Side-chain requirements of a minibinder against a FLYWCH-type domain

The surface covered by the binder lay mainly on the β-strands of a FLYWCH-type domain-containing protein from Schizophora. It was rich in arginine and lysine, with a few nonpolar and aromatic side chains among them. The 94-residue minibinder met it chiefly through its second helix.

Target sequence: MVGRRKPGGASLKQNYSNLDVCFTRSNRGNNLLNIDGKPFTLNRRIKDACYWECVKLRCKYTKCSARVVTKGNMISALRGHHNHP

Starting binder sequence: PSEKEFKRILKDYKKFIKEAKVKVRYYTNKIKNQEPHSQDDIADLEGNYDHAVGYIEYGEELLQEFPNDQELIDHIKQIKQLKKQVQNLINQLQ

The two are predicted to dock like this:
């Protein structure tokens, strides 16, 4: 049996280079992370790690559970999936 | 970090521990009482788990600079225990 895939240490965790990532501020001055046109709010910062939640998490009817972890302004992890357009 | 920054960081650790304990109690009771749950509850716990990982990783880095600070040692130990409890809750809700 040939062709067993092994995770490469260099290509590593996940490739996020295809995402359209932009750090902005809201009208009220809050930090926003936009990924492919979907905004996330900053929930917590620990050293250089930032933990972001979809803005629709607080929306009563949507309660989107998508979350992002960044380290040094690079995406480190994507958690969950958007449940809205 | 300076000594002032370190004391501020320790207060943040203490605040997180307090919040995580409340969250663990909440979901423990929710399961005990057989209350319905959703993907929102799982996402909430997963977020807390990810925060705990971050605090542990940074805390171990801080121990290299403040190796005898008992408050830091105790905080890291408590967060490791909370991380395990949160993982167990996630497993029970899945």
């Amino acid at each position: 049996m040939v062709g067993r895939r092994k995770p490469g240490g260099a290509s590593l965790k996940q490739n996020y280079s295809n995402l359209d990532v932009c750090f902005t501020r809201s009208n009220r001055g809050n930090n926003l992370l936009n990924i492919d046109g979907k905004p996330f709010t900053l929930n917590r910062r620990i050293k250089d790690a930032c933990y972001w939640e979809c803005v629709k998490l607080r929306c009563k009817y949507t309660k989107c559970s998508a979350r992002v972890v960044t380290k040094g302004n690079m995406i480190s992890a994507l958690r969950g999936h958007h449940n809205h357009p | 970090p300076s000594e002032k920054e370190f004391k501020r960081i320790l207060k943040d650790y203490k605040k997180f521990i307090k919040e995580a304990k409340v969250k663990v109690r909440y979901y423990t009771n929710k399961i005990k009482n057989q209350e319905p749950h959703s993907q929102d509850d799982i996402a909430d716990l997963e977020g807390n788990y990810d925060h705990a990982v971050g605090y542990i990783e940074y805390g171990e880095e801080l121990l290299q600079e403040f190796p005898n600070d008992q408050e830091l040692i105790d905080h890291i130990k408590q967060i490791k225990q909370l991380k395990k409890q949160v993982q167990n809750l996630i497993n029970q809700l899945q």

At the outset, binder Glu19, Asp50, Glu57 and Glu61 formed salt bridges with target Arg44, Arg79, Lys71 and Lys47, respectively, while binder Tyr55 and Tyr58 rested against target Ile46. All structures and outcomes described here were computed, and no affinity was measured. Each design was made from, and compared with, the best obtained up to that point, termed the working design.

(1) Glu19Tyr and Glu61Met together caused a large decrease in predicted affinity. Binder Glu19, in the first helix, had paired with target Arg44, and binder Glu61, in the second, with target Lys47. Both replacements were neutral, so weaker attraction to the basic surface was a plausible cause. The design could not be placed reliably on the target, leaving its new contacts unknown.

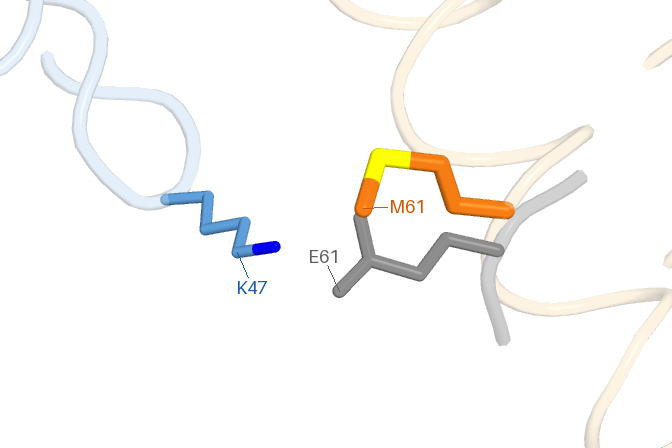
Binder Glu61Met beside target Lys47, with the old side chain in gray, the new one in orange and the target in blue. The close-ups each come from a single predicted structure, whose polar contacts are dashed; only those that persist from model to model count as bonds in the text.

(2) With Ala43Arg and Tyr55Leu, both in the second helix, the design was predicted to bind far worse. The backbone of binder Ala43 had hydrogen-bonded to target Arg67, and binder Tyr55 had done so to target Arg44. No dependable pose emerged. Added positive charge near an arginine and loss of the tyrosine's hydrogen bond may each have contributed.

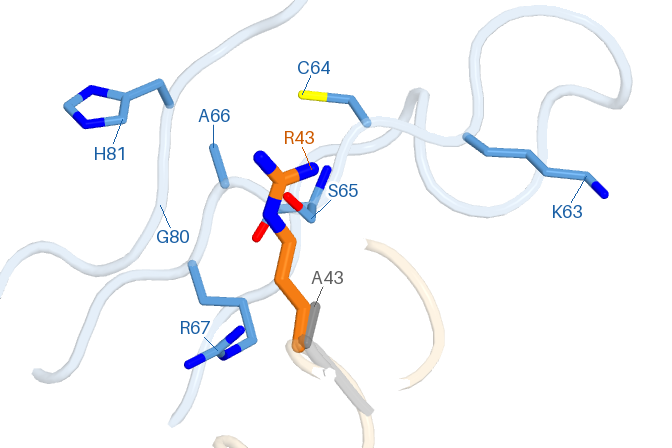
Binder Ala43Arg, superimposed on the earlier design's pose, near target Ser65, Arg67 and Gly80.

(3) Predicted affinity decreased with Glu19Asp and Asp50Met. The shorter binder Asp19 kept its charge but no longer held target Arg44. Binder Met50 lay against target Tyr51 and Arg79 but could not pair ionically with the latter. Two salt bridges thus disappeared at once, and their costs could not be separated.

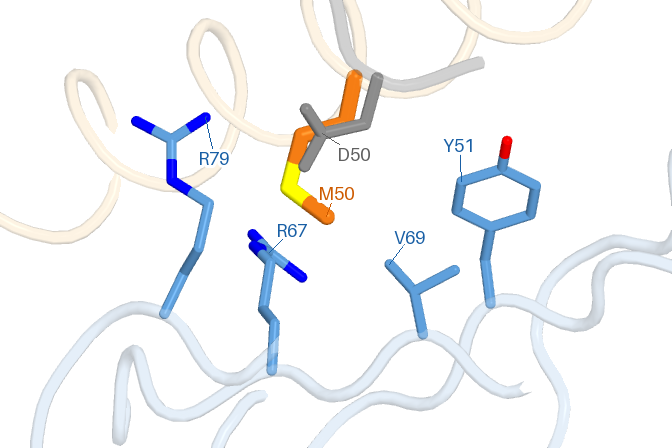
Binder Asp50Met among target Tyr51, Arg67, Val69 and Arg79.

(4) Gly54Met, in the second helix, lowered predicted affinity. The glycine had only grazed target Ile46 and Tyr51, whereas methionine pressed against both, as well as Ala49 and Cys50. Binder Asp50 gained packing with target Arg79, but binder His51 lost its hydrogen bond to target Arg44. The added bulk may have disturbed neighbouring polar contacts.

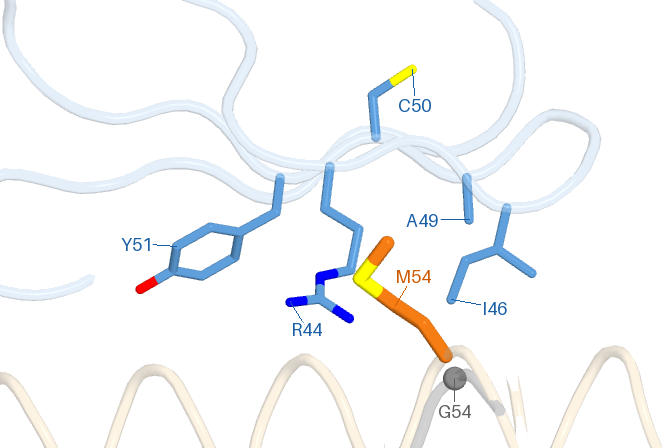
Binder Gly54Met with target Ile46, Ala49, Cys50 and Tyr51.

(5) The design carrying Phe16Tyr and His51Gln was predicted to bind better and became the working design. In the first helix, binder Tyr16 settled against target Arg44, which phenylalanine had scarcely reached. In the second, binder Gln51 preserved the histidine's hydrogen bonds to target Asn43 and Arg44. Fuller enclosure of the arginine could explain the gain, although neither substitution was tested alone.

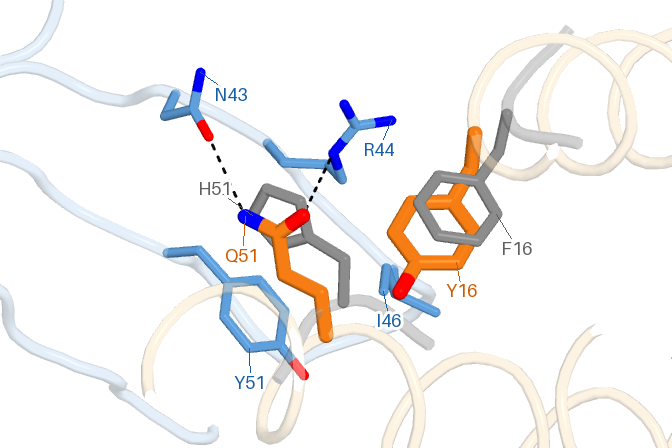
Binder His51Gln and Phe16Tyr with target Asn43, Arg44, Ile46 and Tyr51.

(6) A decrease in predicted affinity followed Gly47Ser. Like the glycine at this second-helix position, serine made only marginal contact with target Arg67, while binder Gln51 lost its hydrogen bond to target Asn43. The small hydroxyl-bearing side chain apparently offered nothing to offset that loss.

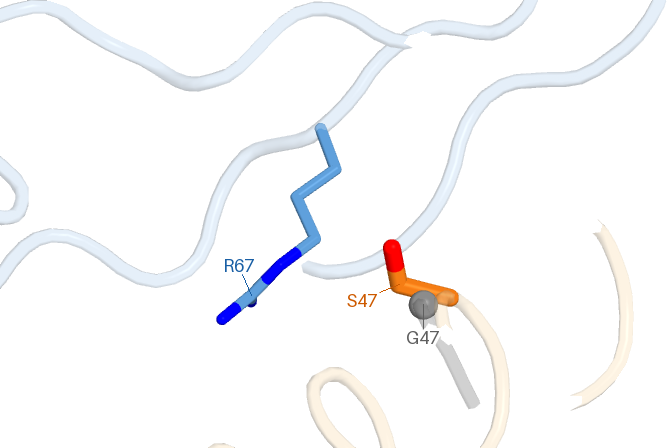
Binder Gly47Ser next to target Arg67.

(7) Combining Glu19Ser with Glu46Arg gave a design predicted to bind worse. Binder Ser19 gave up the salt bridge to target Arg44. In the second helix, binder Arg46 brought a positive charge close to target Arg79, where glutamate had packed, making repulsion plausible. The bridge from binder Glu57 to target Lys71 also disappeared.

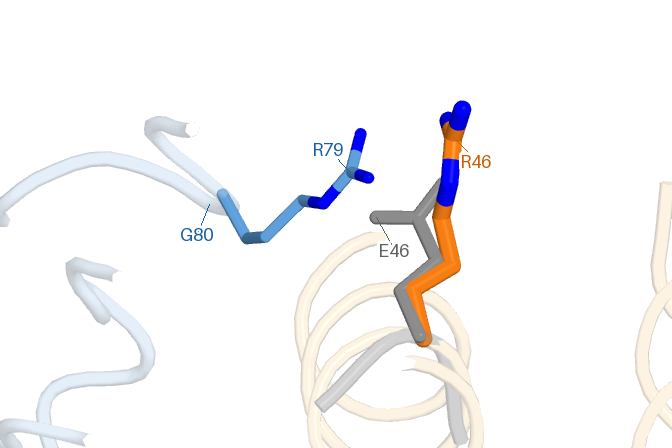
Binder Glu46Arg near target Arg79 and Gly80.

(8) Glu19Leu left predicted affinity essentially unchanged and was not retained. Leucine merely brushed target Arg44, so the glutamate's salt bridge appeared dispensable in this background. By inference, binder Arg46 was the likelier liability in the preceding design, although serine and leucine need not behave alike.

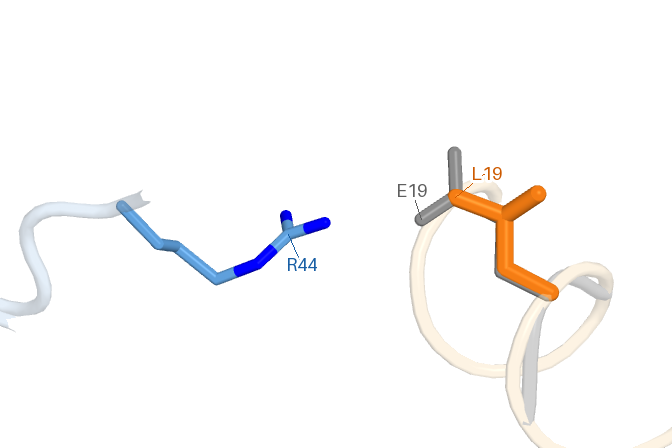
Binder Glu19Leu beside target Arg44, with the old binder superimposed on the new pose.

(9) With Tyr16His and Gln51Glu, predicted binding stayed about the same, and neither was kept. Binder Glu51 gained a salt bridge to target Arg44 and still hydrogen-bonded to target Asn43. However, binder His16 hardly contacted that arginine, binder Tyr55 lost its hydrogen bond to it, and the positive charge of binder Lys15 now lay nearby. Gains and losses may have cancelled.

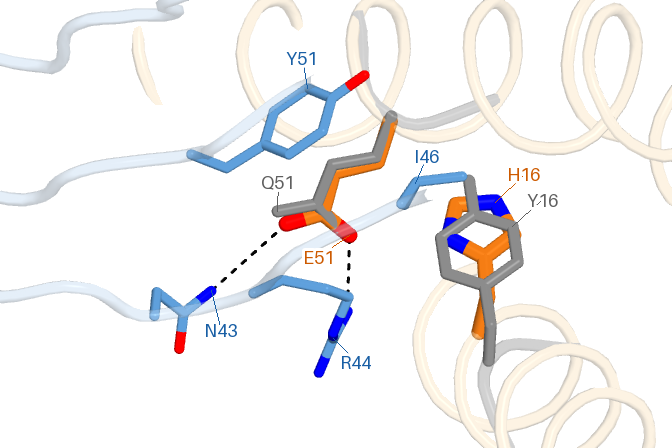
Binder Gln51Glu and Tyr16His with target Asn43, Arg44, Ile46 and Tyr51.

(10) Glu46Ala made no appreciable difference to predicted affinity, and the working design stood. Alanine rested against target Arg79 as glutamate had, which suggested that this contact did not depend on a negative charge.

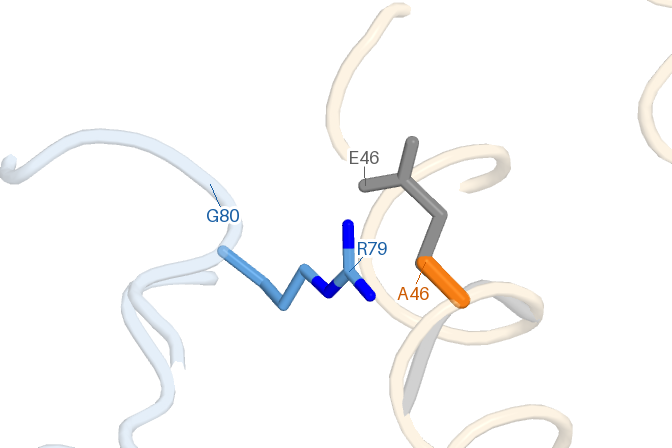
Binder Glu46Ala alongside target Arg79 and Gly80.

(11) Glu46Asp, at the same position, decreased predicted affinity. Aspartate retained the charge but made no persistent target contact, and binder Glu57 lost its salt bridge to target Lys71. Taken with the alanine result, this pointed to packing against target Arg79 as more useful than acidity. Aspartate's low helix propensity may also have mattered.

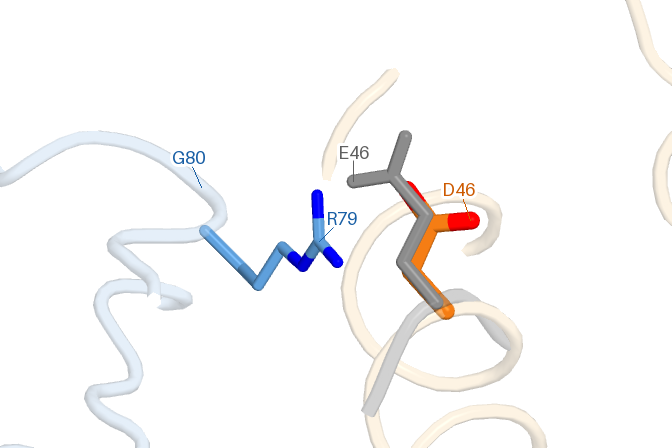
Binder Glu46Asp with target Arg79 and Gly80.

(12) The Ala43Asp design was predicted to bind worse. In the working design, binder Ala43 lightly touched target Ser65, Arg67 and Gly80. Aspartate gained a hydrogen bond to that serine, but binder Glu46 lost its packing against target Arg79, and binder Asp50 lost both a backbone hydrogen bond with target Tyr51 and contact with target Val69. The new bond seemingly came at the expense of fit further along the helix.

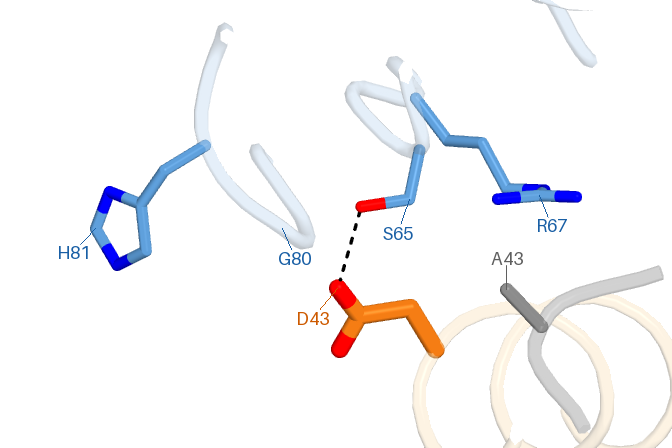
Binder Ala43Asp among target Ser65, Arg67, Gly80 and His81.

(13) Predicted affinity fell with Asp44Trp. Binder Asp44, in the second helix, had formed a salt bridge with target Arg67, and tryptophan instead lay against that residue. Aromatic rings can interact well with arginine, but here such contact appeared not to replace the charge pair.

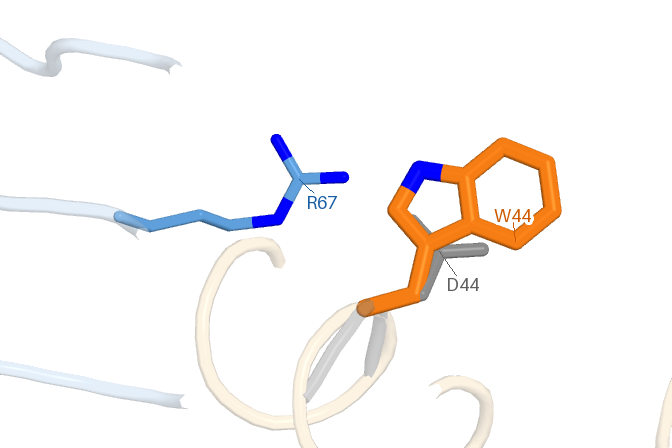
Binder Asp44Trp beside target Arg67.

(14) Ala43Ser reduced predicted affinity. Serine kept the alanine's glancing contacts with target Ser65, Arg67 and Gly80, yet binder Glu46 again ceased to pack against target Arg79. A small, helix-favouring residue may seat this region best, although the local contacts did not reveal why.

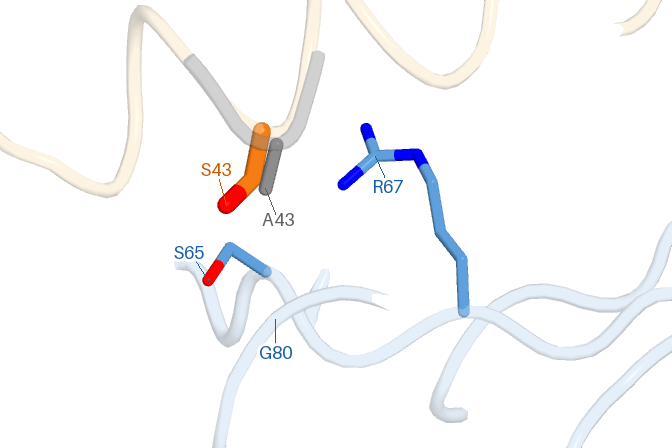
Binder Ala43Ser near target Ser65, Arg67 and Gly80.

(15) Asp50Trp with Tyr55Leu produced a steep decrease in predicted affinity. Binder Trp50 leaned on target Arg79 without the former salt bridge, and the contacts with target Tyr51 and Val69 vanished. Binder Leu55 still met target Ile46 but neither touched nor hydrogen-bonded to target Arg44. Binder Glu46 and Glu57 also lost their interactions, suggesting a wider disturbance that could not be assigned to either substitution.

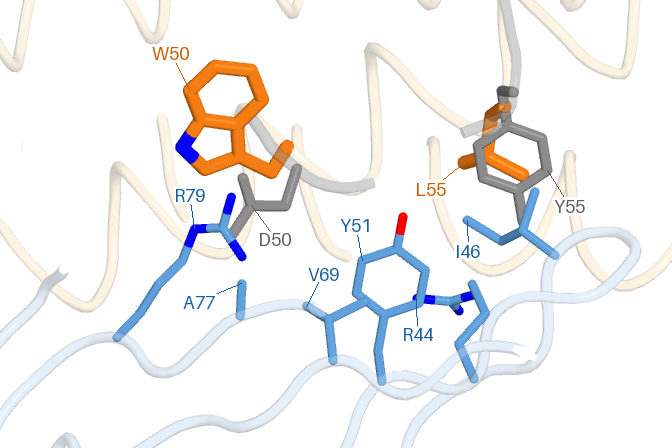
Binder Asp50Trp and Tyr55Leu with target Arg44, Ile46, Tyr51, Val69 and Arg79.

(16) Gly47Tyr increased predicted affinity and was carried into the working design. Where glycine had only skimmed target Arg67, the ring packed against target Tyr51, Glu53 and Arg67. The new tyrosine also hydrogen-bonded to target Asn43 and to the backbone of target Tyr51 and Trp52. As with serine, binder Gln51 lost its bond to target Asn43, but tyrosine apparently had the reach and surface to more than compensate.

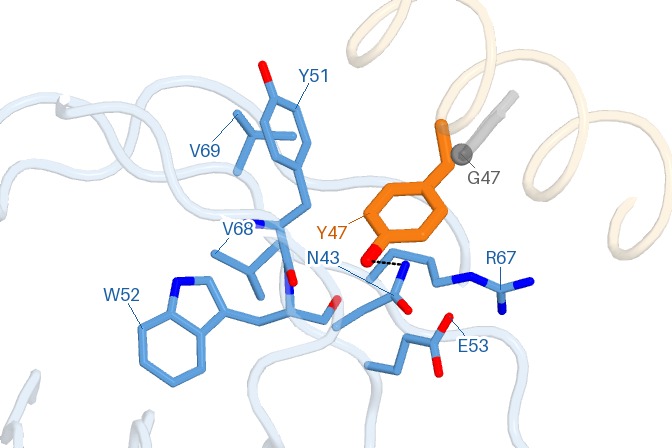
Binder Gly47Tyr among target Asn43, Tyr51, Trp52, Glu53 and Arg67.

(17) When Gln51Met was paired with Gly54Ala, the design was predicted to bind worse. Both new side chains contacted target Ile46, but methionine could not maintain the glutamine's hydrogen bond to target Arg44. Binder Tyr47 also lost its bond to the backbone of target Tyr51, and binder Glu57 its bridge to target Lys71. Extra nonpolar contact seemed a poor exchange for these polar interactions.

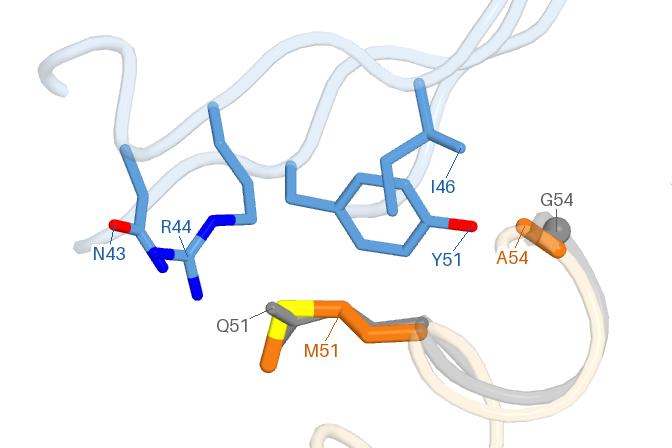
Binder Gln51Met and Gly54Ala with target Asn43, Arg44, Ile46 and Tyr51.

(18) Asp44Trp, now in the presence of binder Tyr47, again decreased predicted affinity. Packing replaced the salt bridge to target Arg67, and binder Tyr47 lost its hydrogen bond to target Asn43. Agreement across two backgrounds strengthened the inference that this site preferred a carboxylate to a bulky ring.

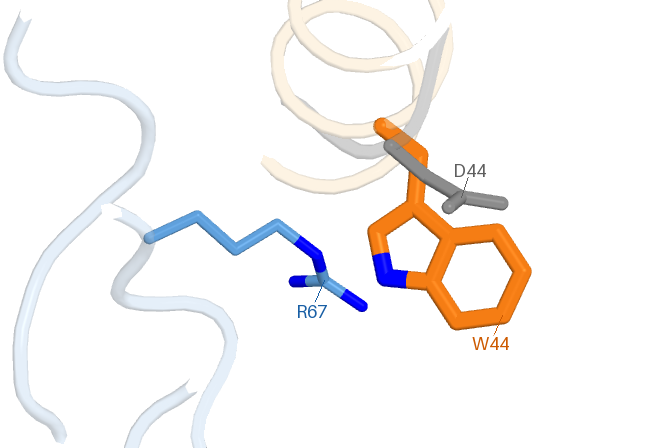
Binder Asp44Trp next to target Arg67.

The best design overall was design 16, which carried Phe16Tyr, Gly47Tyr and His51Gln. It was predicted to bind far better than the starting design, and its interface was modelled with confidence.

Final binder sequence: PSEKEFKRILKDYKKYIKEAKVKVRYYTNKIKNQEPHSQDDIADLEYNYDQAVGYIEYGEELLQEFPNDQELIDHIKQIKQLKKQVQNLINQLQ

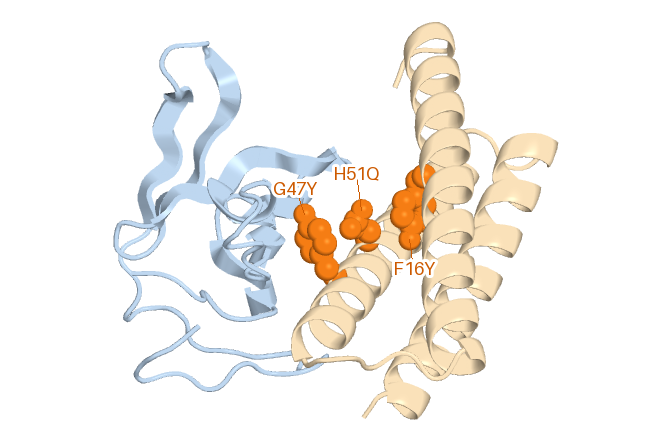
The whole final complex, with the target in pale blue, the binder in pale orange and side chains that differ from the start as orange spheres.

Overall, the predictions favoured an acidic binder face bearing side chains able both to pack and to hydrogen-bond. The clearest preference was for tyrosine at binder position 47, reaching the target's strand backbone. Around target Arg44 they favoured binder Tyr16 and Gln51 as a pair, together with Tyr55, although that tyrosine was only replaced alongside other substitutions.

Among the acids, the models supported binder Asp44 opposite target Arg67 and, less directly, binder Asp50 opposite target Arg79. Binder Asp12, Asp40, Glu57, Tyr58 and Glu61 completed the interface but were not tested individually. Binder position 19 tolerated leucine, and position 46 alanine.

The predictions also favoured keeping binder Ala43 and Gly54. They argued against positive charge near the target's arginines, aspartate at binder position 46, serine at position 47, and nonpolar bulk gained at the cost of the interface's hydrogen bonds or its salt bridge to target Arg67.